Student: The target is an HK97 gp10 family phage protein from Advenella: MADIDIKGIDNVLNTLNKLPRDVASSSQGGMVNLSMRKGARLIQAKQKVMLQASIDKNGSESTGLLMKNLQIKRGRTNNGHKLVLTVRRKSYPKKEGQKKAATTRQTAQLMEYGSSHQPEQPWVRPAFVATASTSIATITDDLKKRVDKAAQKYLSEGK
The starting design is an 80-residue minibinder: MKKKKKKVKGRYIVTIIPFLSKPNGIPPVLKLYELDKEELEELDKIEEKKDKKKKNDEDEDEDFSEEEIEFFDRIEEELQ

Computed backbone of the complex, before any changes:
Amino acid sequence: MADIDIKGIDNVLNTLNKLPRDVASSSQGGMVNLSMRKGARLIQAKQKVMLQASIDKNGSESTGLLMKNLQIKRGRTNNGHKLVLTVRRKSYPKKEGQKKAATTRQTAQLMEYGSSHQPEQPWVRPAFVATASTSIATITDDLKKRVDKAAQKYLSEGK
Amino acid sequence: MKKKKKKVKGRYIVTIIPFLSKPNGIPPVLKLYELDKEELEELDKIEEKKDKKKKNDEDEDEDFSEEEIEFFDRIEEELQ
């Protein structure tokens, strides 16, 4: 049950699609992307809190590299935009006898799911659960405000 | 070729599917997707190539490369 649908956002997206492109001085994808970043930042902030708590419970093996490399990436599809919260891949220094250095993504996985030697201390799954509804509301509200502002600017300039 | 994949430990992708043009206006859908081992290796190769070409000293917010866009578009289709 990881998927969450938004009912109120359809009305905002339909309105955005009907605005003339010259009313929105930037592309329509620009407003959507900006609003989605606000929602993504709420999730990432919770990820950081949960990750720090997990590190504290297990003792510090972290150089801070994982925390420093939580990232939000953005991109386009053929018909829109998406944001992805992920971990930027960085390598730790090699330890004696290792063929390959450990990476931030391996550490993220170890913290989330644990191993035979370490209990899991999840930080991604609970951050998602804790913030999903608030993030959707934040995206919806911010996008509505941006669309309303663009429409108001159009009306005031048409006078 | 939709094959049920055995769960592989841990992935942390939240995909927000933004505004699409008519008639494909789909609202944002927050998703948590777990990459399998092969998908993670593919993403690692894409990003390792990027690191070699260019030092990535930018902020936490950055654009996808074209290869990353194609990868995540493929993942999004698998979620359907």
Where do they meet?

Tutor: The binder's first and third strands pair with target strands around Arg74 and Leu85. Nearby, the target offers hydrophobic side chains such as Met36 and Phe128, and basic ones such as Lys73, Lys82 and Arg105. All structures and outcomes here are computed, and none has been checked by experiment.

Student: What do E47I, E62D and D73Q do in the opening round?

Tutor: The predicted effect is negative, so they are dropped. Binder Glu47 and Asp73, both helical, form salt bridges with target Lys73, Arg105 and Lys82, while Glu62 in the third strand hydrogen-bonds to Gln71. Removing two acids plausibly hurts, but the variant has no reliable pose to show it.

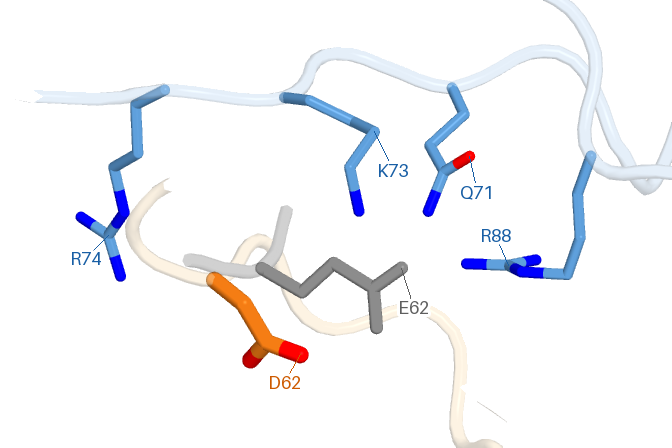
E62D near target Gln71, Lys73 and Arg74, with the old side chain gray, the new one orange and target residues blue. In every panel, a dashed line is a polar contact in that particular model; the description keeps to bonds found in a majority of the models.

Student: And P18S, in the first strand?

Tutor: It ranks far better and becomes the parent, the design that further substitutions build on. Pro18 packs against target Met36, Gly80 and His81, whereas serine only grazes this area. However, the strand slips by one residue: binder Thr15 and Ile17 replace Val14 and Ile16 in pairing with target Leu85 and Leu83. Proline lacks a backbone NH and constrains a strand, so removing it may permit this arrangement.

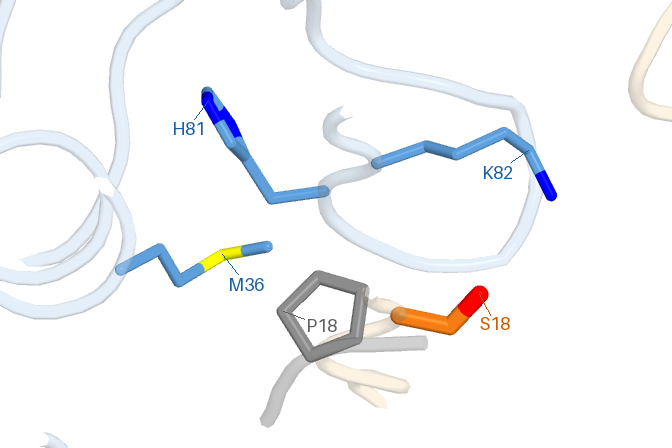
P18S by target Met36, His81 and Lys82, with the old binder laid onto the new pose.

Student: What about K6F, K31W and E68T?

Tutor: A large predicted loss, so the parent stays. Binder loop position 6 has no lasting contact either way, and Trp31 in the second strand reaches target Met1. In the second helix, Thr68 gives up glutamate's salt bridge to target Lys73, a possible but unisolated cause.

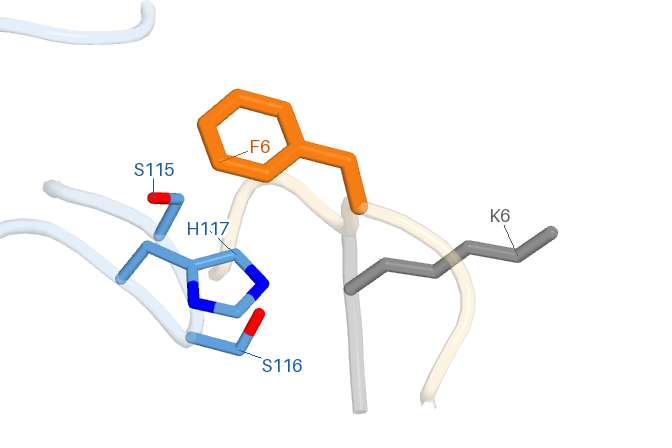
K6F with target Ser115, Ser116 and His117.

Student: I17K, P28M and E62F?

Tutor: They rank far worse, with no trustworthy pose, and are discarded. Binder Ile17 sits among target Met36, Ala40, Leu83 and Ile139, an unpromising place for a charge. Yet loop residue Pro28, against target Ile139, and the hydrogen-bonding Glu62 change too.

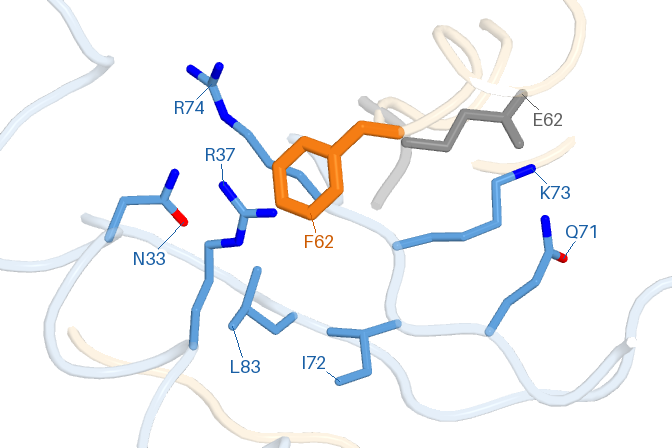
E62F near target Gln71, Lys73 and Arg74.

Student: How does S18R fare?

Tutor: It is computed to be unfavorable, so serine stays. Arginine only brushes target Met36 and His81, and binder Ile16 and Ile17 lose some packing. A long, positive side chain may fit poorly beside target Lys82.

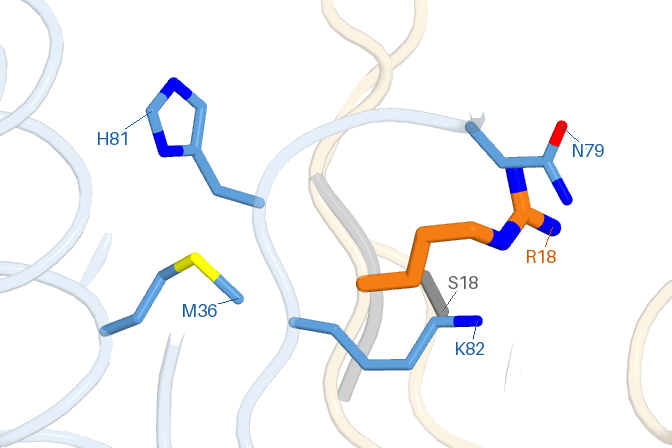
S18R with target Met36, His81 and Lys82.

Student: Take R11L, I16E and D61Q together.

Tutor: The predicted effect is strongly negative, and the parent stands. In its first strand, Arg11 makes a backbone hydrogen bond to target Gln109, and Ile16 packs on Lys82 and Val84. Its third-strand Asp61 bridges to target Arg37 and Arg74. Losing hydrophobic packing or an acid could matter, but the pose is too uncertain to say.

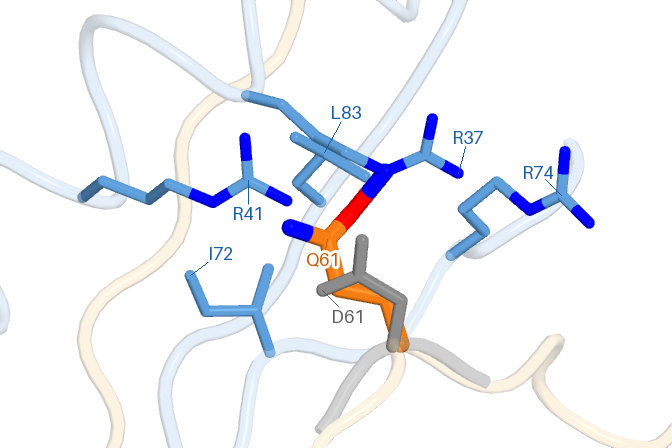
D61Q near target Arg37, Arg41 and Arg74.

Student: What about I13L, in the first strand?

Tutor: It ranks about the same and is not kept. Leucine retains isoleucine's packing on target Glu112, Val124 and Arg125 and adds Tyr113. Either branched shape seems to serve.

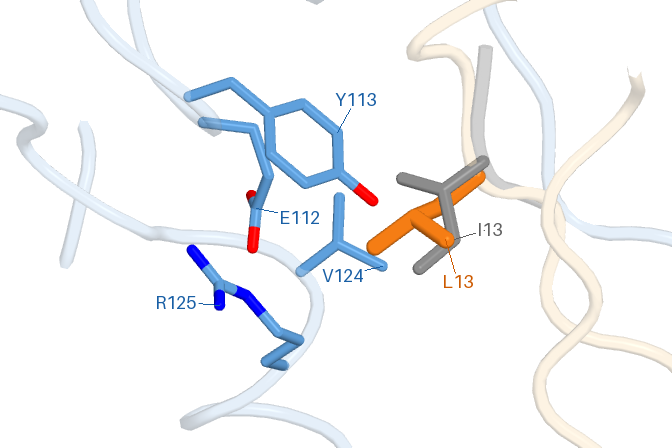
I13L among target Glu112, Tyr113, Val124 and Arg125.

Student: T15Y, L32V and L43W?

Tutor: These bring a large predicted loss and are set aside. Binder Thr15 pairs with target Leu85 and, like second-strand Leu32, packs on Phe128. Helical Leu43 hardly reaches target Arg105. Tyrosine might crowd the Phe128 patch and valine underfill it, though no dependable pose confirms either.

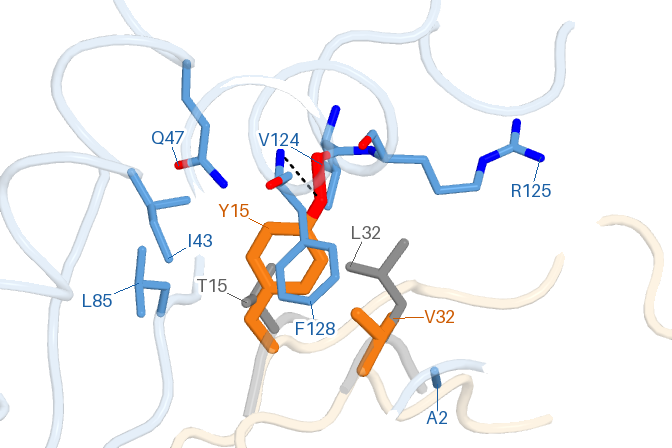
T15Y and L32V around target Leu85, Arg125 and Phe128.

Student: And Y12R alone?

Tutor: It ranks far worse, so tyrosine remains. From the first strand, Tyr12 hydrogen-bonds to target Thr86 and the Val87 backbone, and packs on Val87, Arg105 and Gln109. Arginine merely skims Gln109 and Tyr113, and binder Val14 and Ile16 lose packing too. Positive charge near target Arg105 is a plausible problem.

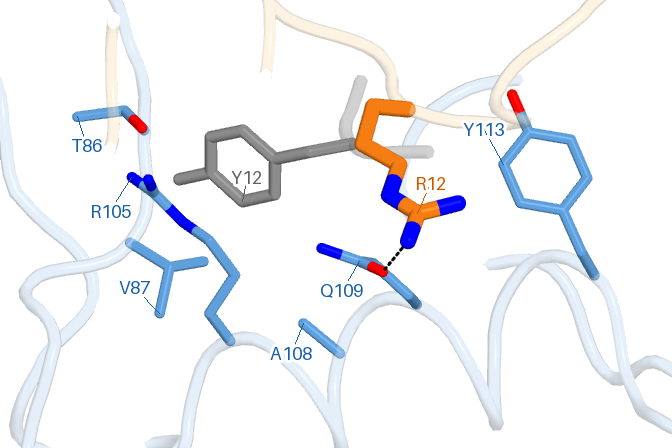
Y12R near target Thr86, Val87, Arg105 and Gln109.

Student: Next door, R11N?

Tutor: The predicted effect is neutral, and the parent is unchanged. The backbone hydrogen bond to target Gln109 gives way to faint contact, suggesting that it contributes little.

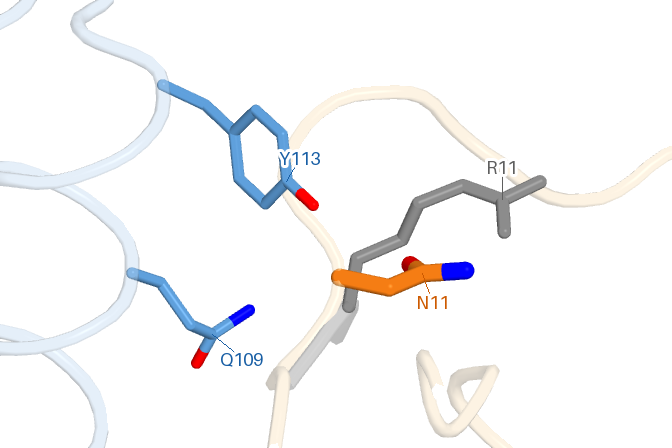
R11N beside target Gln109 and Tyr113.

Student: What happens with Y12L, E48D and F64M?

Tutor: A predicted gain, and all three enter the parent. Leu12 loses tyrosine's hydrogen bonds but still packs on target Val87 and Arg105, so nonpolar packing may be enough there. In the first helix, Asp48 forms a salt bridge with target Arg89, which glutamate scarcely reaches. Loop residue Met64 keeps phenylalanine's contacts with target Lys73, Arg74 and Gly75, though not Lys82 and Val84. No substitution can be credited alone.

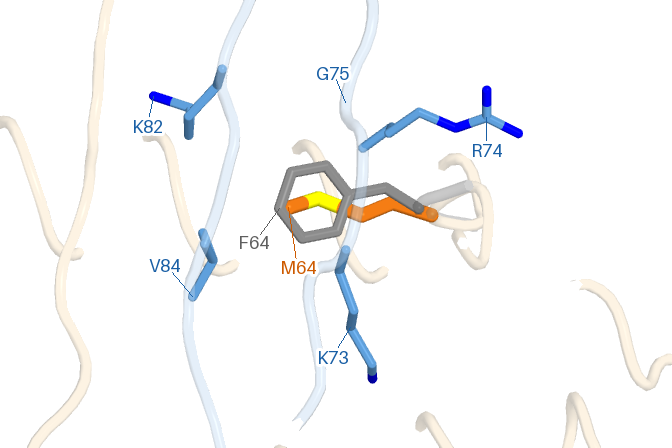
F64M with target Lys73, Arg74, Gly75, Lys82 and Val84.

Student: R11H, on that parent?

Tutor: It ranks level and is not adopted. Histidine, like arginine, only grazes target Arg105 and Gln109, so this side chain appears peripheral.

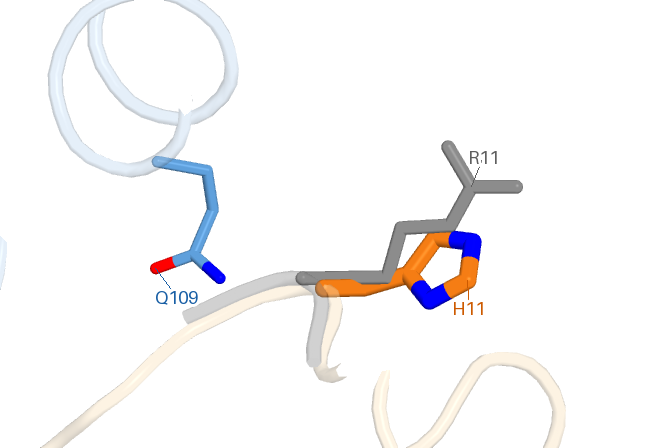
R11H beside target Gln109.

Student: And E62Y?

Tutor: No clear predicted change, so glutamate stays. Tyrosine trades the hydrogen bonds to target Gln71 and Ile72 for packing on Gln71 and Lys73, while retaining backbone pairing with Arg74. An aromatic ring is therefore tolerated, which cautions against blaming E62F for the earlier loss.

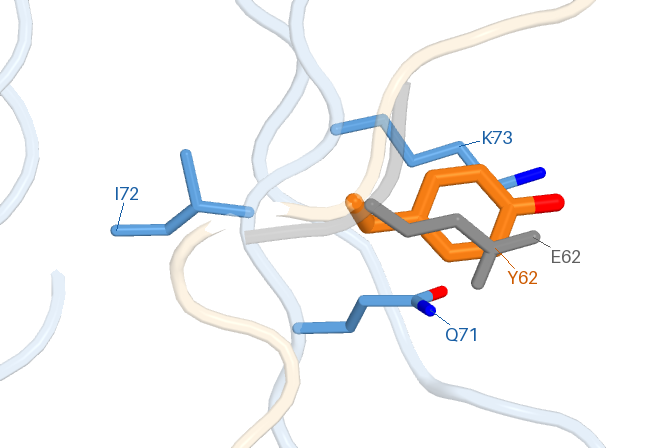
E62Y with target Gln71, Ile72 and Lys73.

Student: What does I26K do, in the loop after the first strand?

Tutor: It is computed to be favorable and is carried forward. Isoleucine brushes target Leu13 and lysine brushes Ile6 and Ile9, which explains little. Nearby, binder Phe19 gains packing on target Ile139 and Leu20 on Asn79, while Ser21 gains a hydrogen bond to Asn17. Perhaps a polar residue lets the loop settle differently.

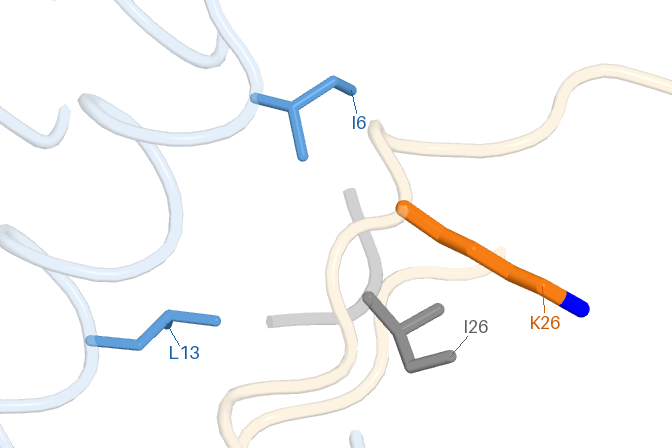
I26K near target Ile6 and Leu13.

Student: I13L again, with D59E and D61E?

Tutor: The ranking holds steady, and none is kept. Leu13 trades a backbone hydrogen bond to target Gln109 for packing on Glu112 and Arg125. Loop residue Glu59 keeps the backbone bond to target Arg88, and Glu61 bridges to Arg41 as well as Arg37. Both acids are preserved, which may explain the tolerance.

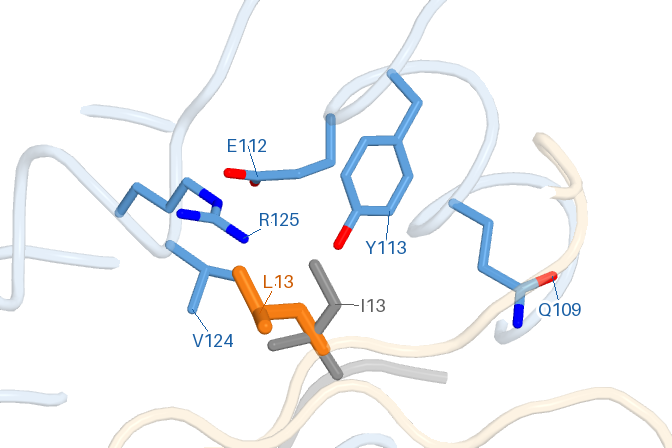
I13L with target Gln109, Glu112, Val124 and Arg125.

Student: S21L, in the loop?

Tutor: Computed to be neutral, so serine stays. Leucine loses the bond to target Asn17, packs on Val32 and Gly80, and retains backbone pairing with Asn79. The changes may cancel.

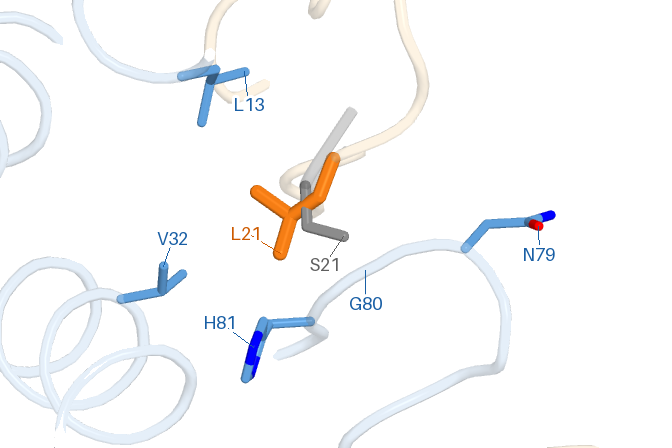
S21L near target Val32, Asn79 and Gly80.

Student: How about K26R?

Tutor: It ranks alongside the parent, which stands. Arginine makes no lasting target contact, consistent with lysine's benefit being indirect.

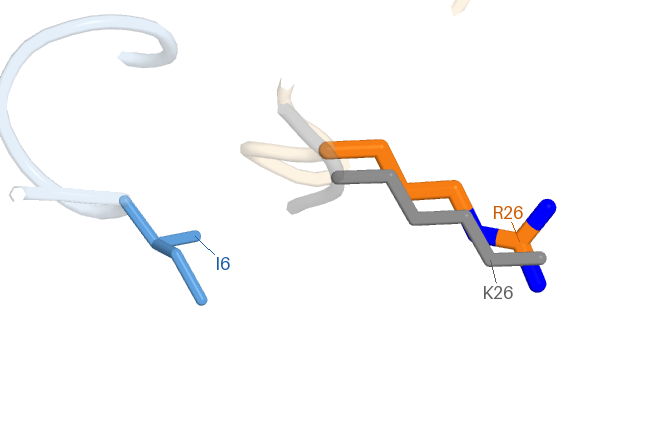
K26R near target Ile6.

Student: And D59N?

Tutor: Neither a predicted gain nor a loss, so it is not kept. The backbone hydrogen bond to target Arg88 fades to a light touch. Neither that bond nor the charge appears essential.

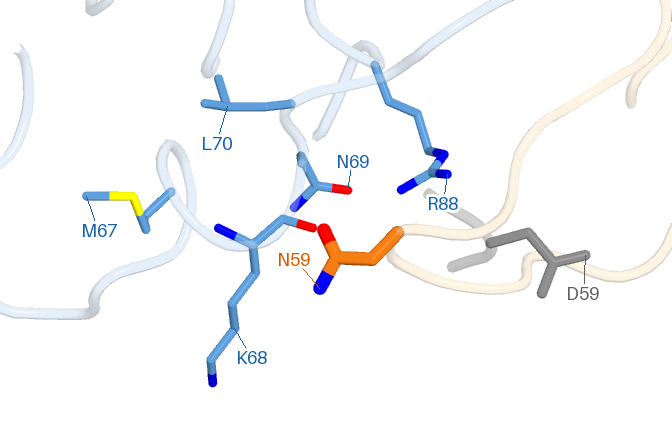
D59N near target Leu70 and Arg88, with the old binder laid onto the new pose.

Student: Which design is best overall?

Tutor: The one combining P18S, Y12L, E48D, F64M and I26K, which ranks far better than the start and has a confidently predicted interface: MKKKKKKVKGRLIVTIISFLSKPNGKPPVLKLYELDKEELEELDKIEDKKDKKKKNDEDEDEDMSEEEIEFFDRIEEELQ

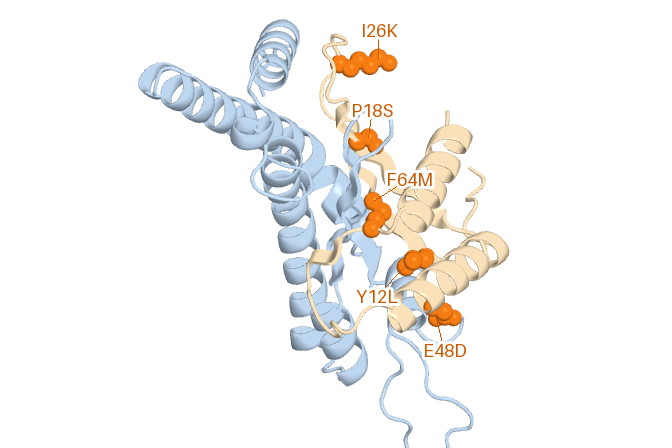
The final complex, target pale blue and binder pale orange, with side chains that differ from the start as orange spheres.

Student: So what does this target want?

Tutor: The predictions favor backbone pairing, through binder Thr15, Ile17 and Phe19 with target Leu85, Leu83 and His81, and through Glu62 and Met64 around target Arg74. In the best model, hydrophobic Ile17, Phe19, Pro28, Leu30 and Leu32 cover the target surface around Met36, Phe128 and Ile139. Binder acids at 44, 47, 48, 61, 63, 68, 73 and 76 meet target lysines and arginines. Most of those roles are inferred from contacts rather than single substitutions.

The predictions also favor a small serine at binder position 18, leucine or tyrosine at 12, and lysine or arginine at 26, while 11, 21, 59 and 62 allow some variety. They argue against proline or arginine at 18 and arginine at 12, and, less certainly, against charging the first strand's hydrophobic positions or removing acids that form salt bridges.